A nanobody against a carrier domain-containing protein from Hyphomicrobiales

The starting design was a 119-residue nanobody seated on a largely helical face of its target, a carrier domain-containing protein from Hyphomicrobiales. All structures and binding effects described here were computed, and none was measured.

Target sequence, possibly one domain of the protein: MSQAVAASVADRTMGLAYAIAARHAIKPKFDQADALVDVGLSSLDLVNLMVAVEAEFDIMIPPASLTPKNFYSIETIARMVESVRGPNA

Starting nanobody, numbered sequentially rather than by an antibody scheme: QVQLQESGGGLVQPGGSLRLSCAASGFTFGDYDMSWVRQAPGEGREWVSSIRSSDGTTYYADSVKGRFTIARDNVKNTLYLLMDSLKSDDTAVYYCARARLGTEFSFSWGQGTQVTVSS

The binder's CDR3 loop laid L101, F105 and F107 across a mostly nonpolar surface around target L46, while binder D33, S50 and Y59 surrounded target L44. The framework also took part, with R45 forming a salt bridge to target E54 and W109 resting on target M50. Each variant was built on the incumbent, the best design so far, and compared with it.

The first replacement, F107->W, enlarged a CDR3 ring that lay against target L46, V47, M50 and L66. It was predicted to be neutral, and the starting design stayed. Tryptophan held only V47 and L66 of these, but new contacts elsewhere may have compensated.

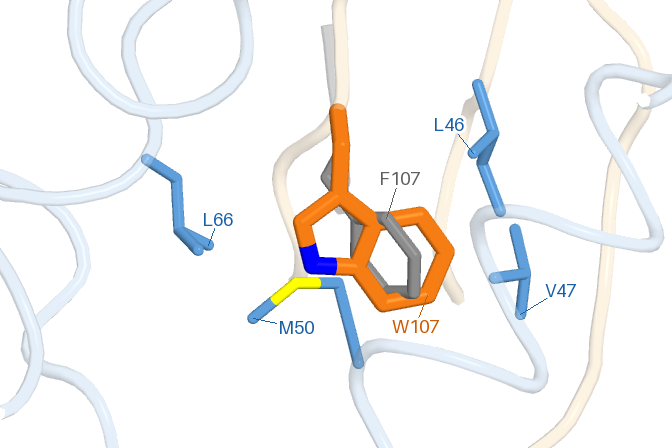
F107->W, with the old side chain gray, the new one orange, and target L46, V47, M50 and L66 blue. The close-ups each come from a single predicted structure, whose polar contacts are dashed; only those that persist from model to model count as bonds in the text.

A99->Y put a large ring at the base of CDR3, where alanine grazed target S43, L46 and V47. The variant was predicted to bind worse. It could not be placed reliably on the target, perhaps because tyrosine needed more room than the site offered.

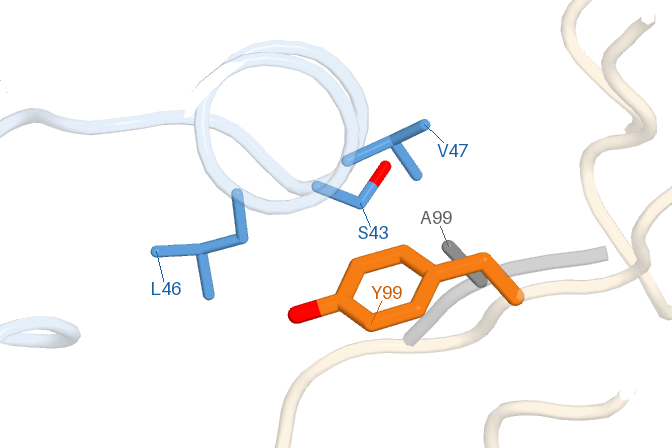
A99->Y beside target S43, L46 and V47.

R100->W and L101->M came together in CDR3. The arginine had only brushed target S43 and L46, whereas the leucine touched target V37, S42, S43 and L46. The pair was predicted to be tolerated, without gain, and was not kept. Methionine preserved most of leucine's contacts and its backbone hydrogen bond to target S43, as might suit a similarly sized nonpolar chain, while tryptophan remained peripheral.

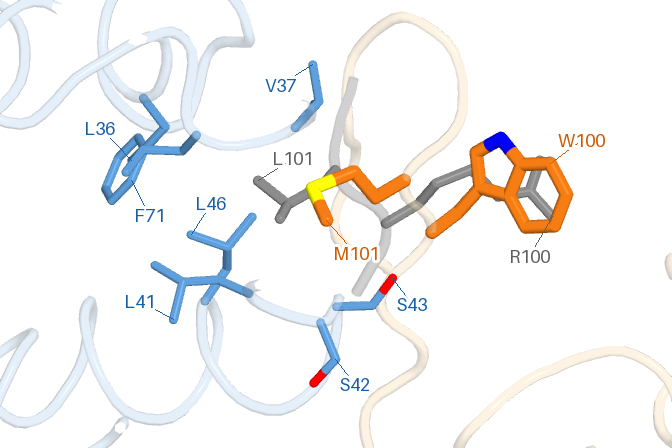
R100->W and L101->M near target V37, S42, S43 and L46.

F105->R introduced a charge where a CDR3 ring met target L46, L66, T67, P68 and F71. The predicted effect was neutral, and the incumbent stood. Arginine found no lasting partner, but binder F107 reached target F71 and binder W109 reached target L66, suggesting that neighboring rings covered for the loss.

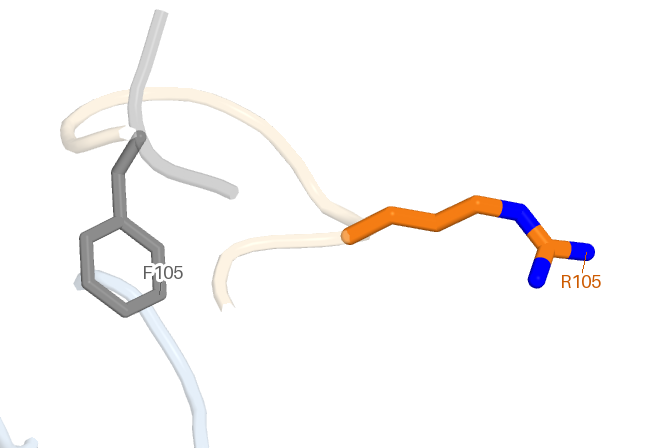
F105->R, with the old binder laid onto the new pose and no target residue close enough to draw.

D33->F and S35->M exchanged two small polar CDR1 residues, which touched target L44 and V47 respectively, for larger nonpolar ones. The combination was computed to be unfavorable. No dependable binding geometry emerged. Crowding was a possible cause, but neither replacement could be blamed alone.

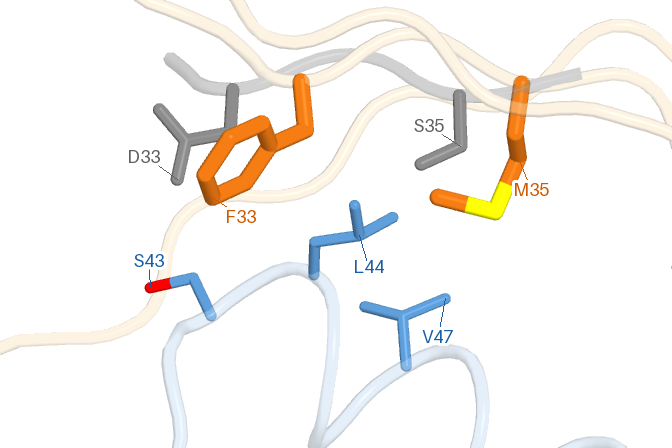
D33->F and S35->M with target S43, L44 and V47.

F105->Q and F107->W altered both CDR3 rings covering target L46 and L66. Together they were expected to reduce affinity, and the variant's placement was uncertain. Each position had accepted a single replacement, so one phenylalanine may have been needed to buffer a change in the other, although glutamine was never tried alone.

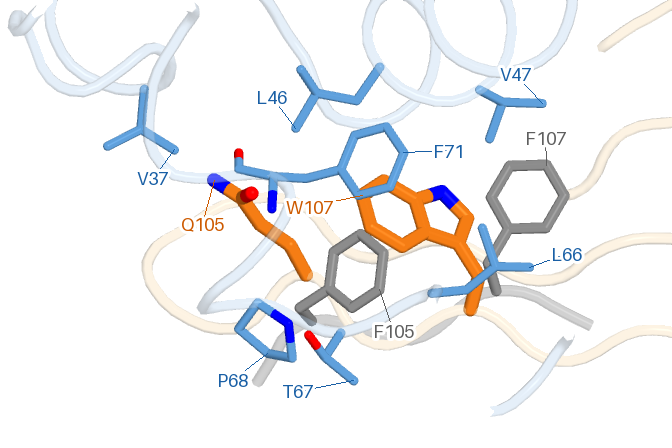
F105->Q and F107->W near target L46, V47, L66, P68 and F71.

S50->V put a branched nonpolar side chain in CDR2, where serine touched target L44. It was predicted to be deleterious. The resulting contacts could not be established. Although valine would seem a natural partner for leucine, the site may have required serine's small size or its hydroxyl.

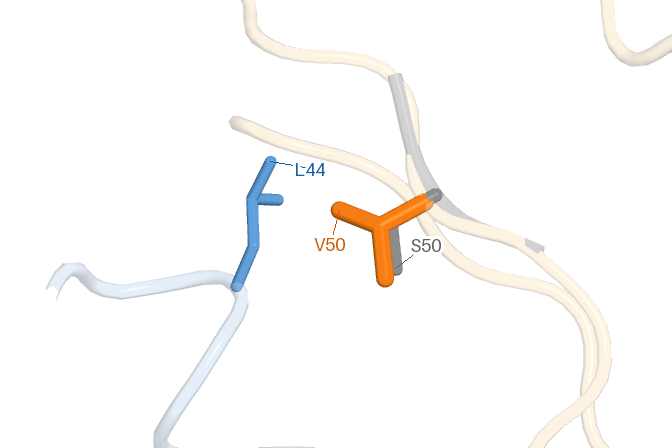
S50->V beside target L44, with the variant laid onto the earlier design's pose.

G102->T and T103->K changed the middle of CDR3, where glycine skimmed target V37 and threonine had no consistent partner. This variant was predicted to bind better and became the incumbent. Both new residues only grazed target V37, but their surroundings shifted. Binder D33 gained a hydrogen bond to target S43, binder E104 met target P68, and binder F105 left target L66, T67 and P68 while gaining S43. A change in loop shape was the likely cause, though the two replacements could not be credited separately.

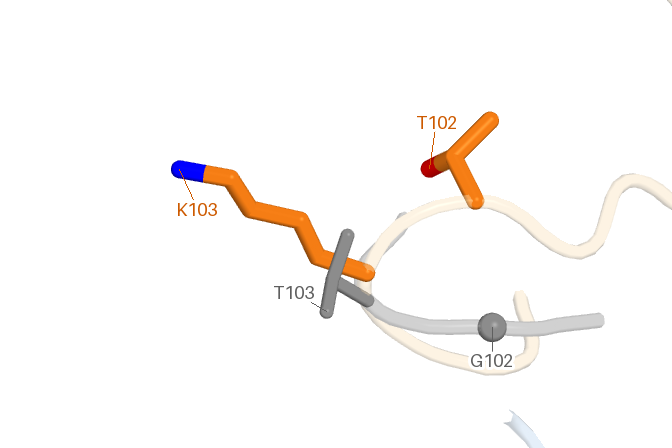
G102->T and T103->K, with the old binder laid onto the new pose and no target residue near enough to show.

On this new background, L101->N placed an amide where leucine lay against target V37, S42, S43 and L46. The replacement was predicted to be damaging. Asparagine formed a hydrogen bond to the backbone of target L41 but gave up target V37 and S42. The bond probably did not repay the lost packing and the cost of taking an amide out of water.

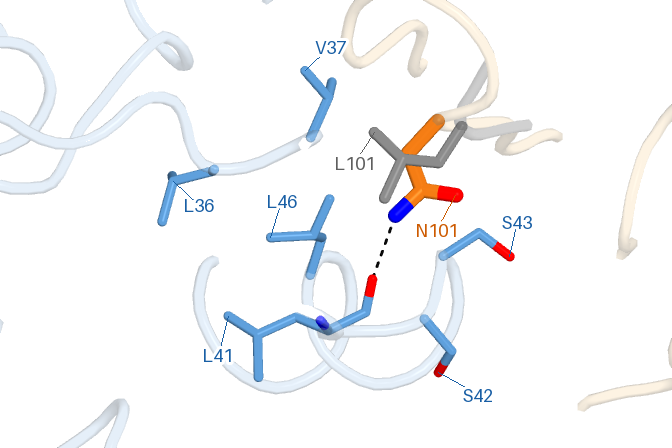
L101->N among target V37, L41, S42, S43 and L46.

E104->Y and F105->L changed the residue beside target P68 and the ring touching target S43, L46, V47 and F71. The variant was predicted to bind worse. Tyrosine kept the proline contact, while leucine reached only target L46 and F71. Reduced coverage may have mattered, but a cost from tyrosine could not be excluded.

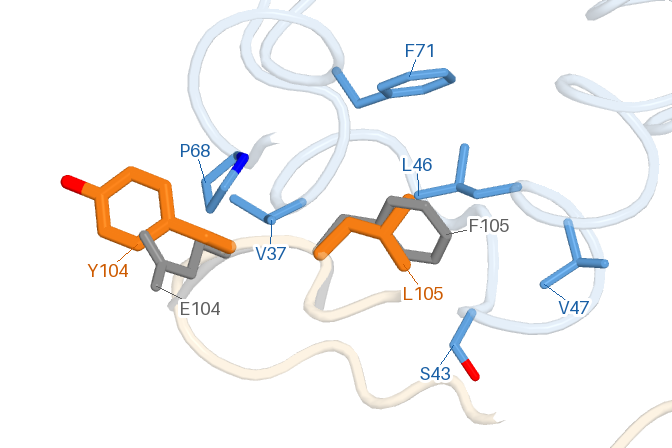
E104->Y and F105->L with target S43, L46, V47, P68 and F71.

Y59->G removed a CDR2 ring that rested on target L44. It was predicted to be tolerated, but was not carried forward. The contact vanished with no other change, implying that it contributed little.

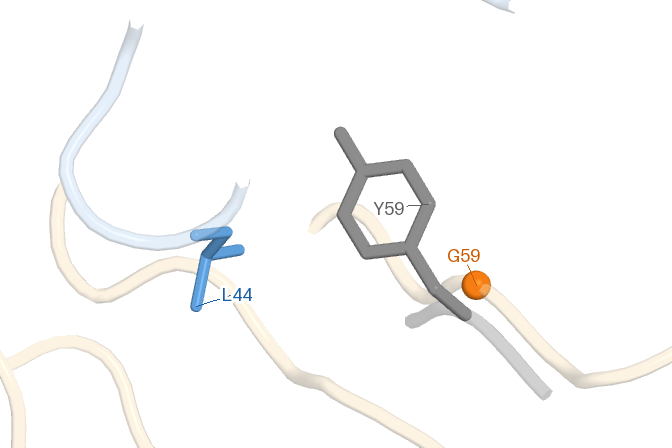
Y59->G beside target L44.

S50->V was then tried on the incumbent carrying T102 and K103, in which serine still touched target L44. It was predicted to be strongly deleterious. Again no reliable arrangement was found, reinforcing the inference that valine fitted this site poorly.

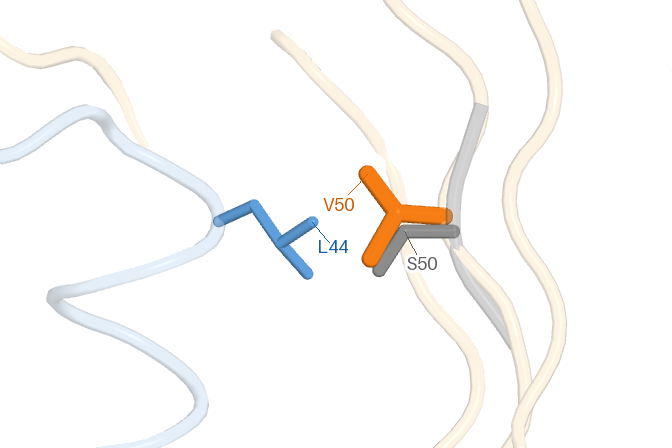
S50->V next to target L44.

L101->H put a polar ring in place of the leucine contacting target V37, S42, S43 and L46. This was expected to reduce affinity. Histidine retained only the two serines, and binder F105 lost target S43 and V47. As with asparagine, a polar group seemed a poor match for the nonpolar part of the site.

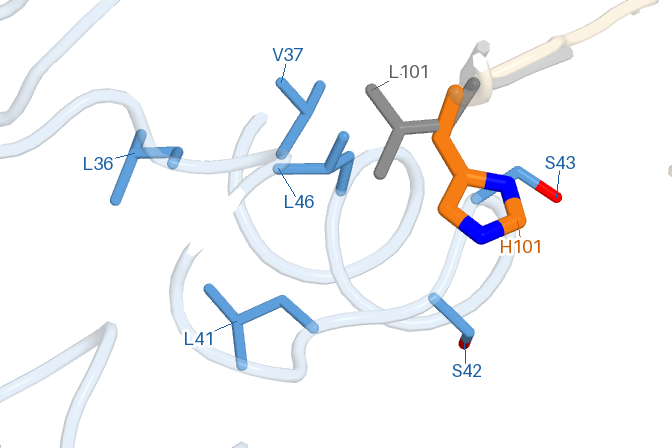
L101->H among target V37, S42, S43 and L46.

S50->R and F105->L placed a long, charged chain where serine met target L44 and shrank the residue covering target S43, L46, V47 and F71. The pair was computed to be highly unfavorable and gave no trustworthy structure. Crowding at binder position 50 would agree with the valine results, but neither replacement was isolated.

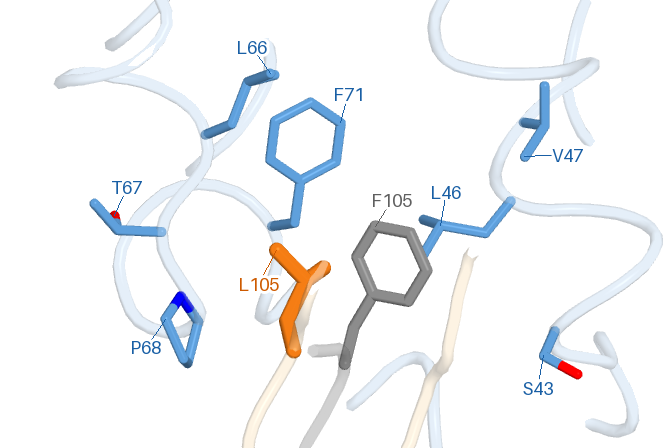
F105->L near target S43, L46, V47 and F71.

F107->G deleted the ring lying on target V47, M50 and L66. The variant was predicted to bind far worse, and its position on the target was unresolved. Glycine probably left this hydrophobic patch uncovered and may also have loosened the loop.

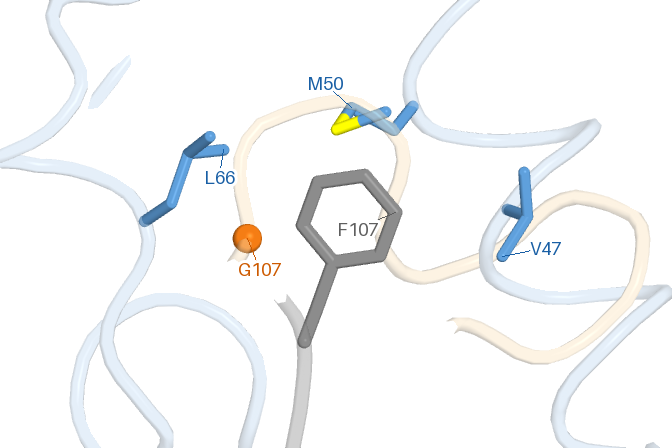
F107->G with target V47, M50 and L66, the variant laid onto the earlier design's pose.

K103->R kept the positive charge of a residue that just reached target V37. It was predicted to be deleterious. Arginine remained marginal, while binder R45, L101 and F105 lost target M60, S42 and S43 respectively, pointing to an indirect effect on how the binder sat.

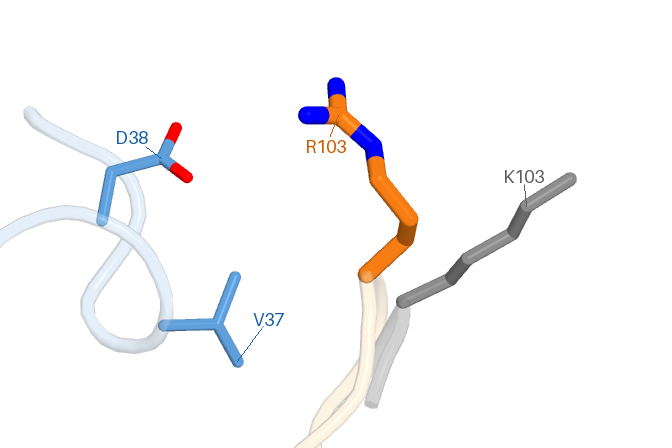
K103->R near target V37 and D38.

R100->A shortened a CDR3 side chain that made only glancing contact with target S43. The result was computed to be unfavorable. That contact persisted, but binder L101 lost target S42, and binder F105 lost target S43 and V47. Since tryptophan had been tolerated here in an earlier pair, bulk at this position may have supported the loop.

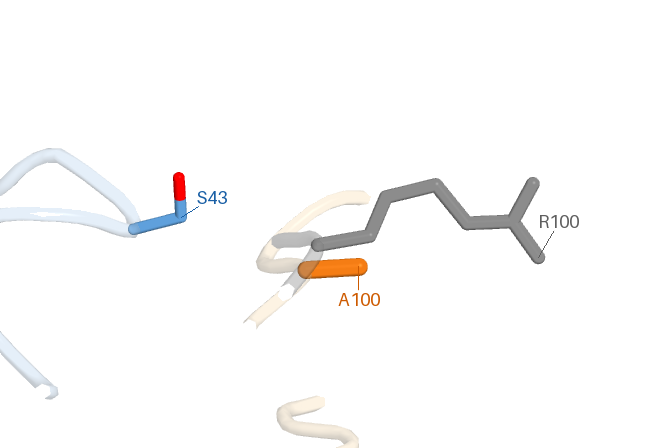
R100->A beside target S43.

S106->T added a methyl group between the two CDR3 phenylalanines, at a residue with no persistent target contact. It was predicted to be beneficial and joined the incumbent. Threonine also stayed clear of the target, while binder W109 gained target E54. The contacts explained little, though a branched side chain might have steadied the loop.

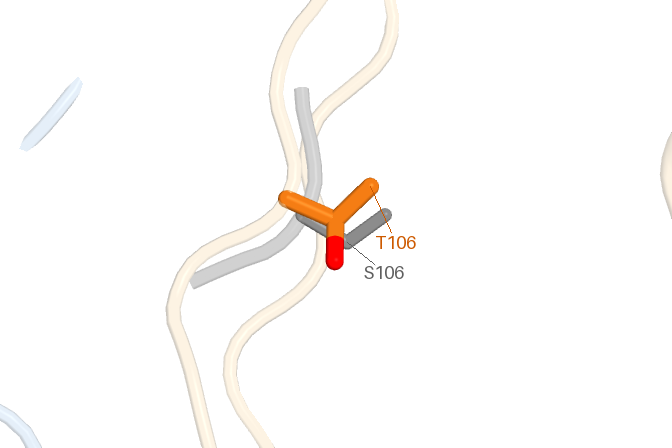
S106->T, with no target residue close enough to appear.

A99->S added a hydroxyl to the alanine that lightly touched target S43 and V47. The replacement was expected to enhance affinity and was kept. Serine formed a hydrogen bond to target S43, although binder W109 lost target E54. Unlike tyrosine, serine apparently supplied a polar partner small enough for the space.

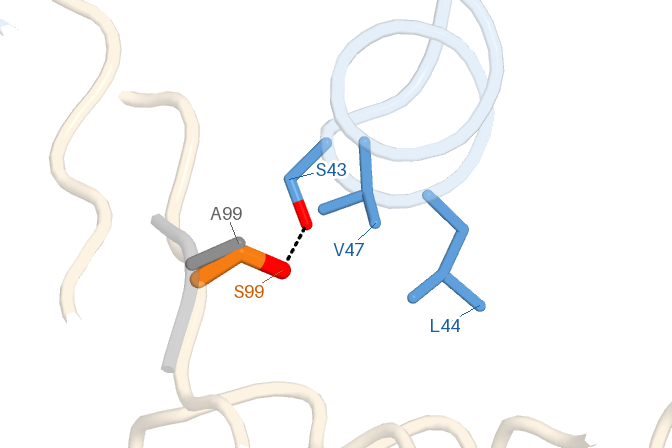
A99->S with target S43, L44 and V47.

This last incumbent was the best design overall, carrying A99->S, G102->T, T103->K and S106->T. It was predicted to bind far better than the start, and its interface was modelled with moderate confidence.

Final sequence: QVQLQESGGGLVQPGGSLRLSCAASGFTFGDYDMSWVRQAPGEGREWVSSIRSSDGTTYYADSVKGRFTIARDNVKNTLYLLMDSLKSDDTAVYYCARSRLTKEFTFSWGQGTQVTVSS

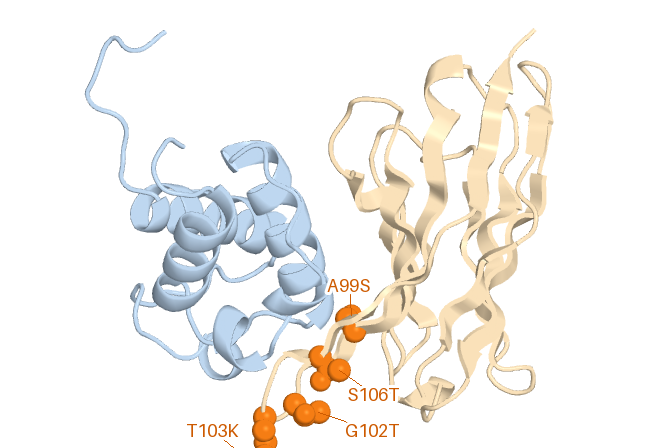
The final complex, with the target pale blue, the binder pale orange, and side chains that differ from the start as orange spheres.

Against this target, the predictions favored nonpolar CDR3 side chains: leucine or possibly methionine at 101 against target V37 and L46, and an aromatic ring at 107 over target V47 and L66. Binder F105 extended this cover, though it was replaceable in the starting design. Target S43 was best served by hydrogen bonds from binder D33 and S99, while framework R45 kept its salt bridge to target E54. Loop residues with little direct contact also counted, with R100, T106 and the T102 and K103 pair preferred, whereas binder Y59 was dispensable. The predictions argued for keeping serine at binder position 50, and against a large ring at 99, polar residues at 101, paired enlargement of 33 and 35, and removal of the ring at 107.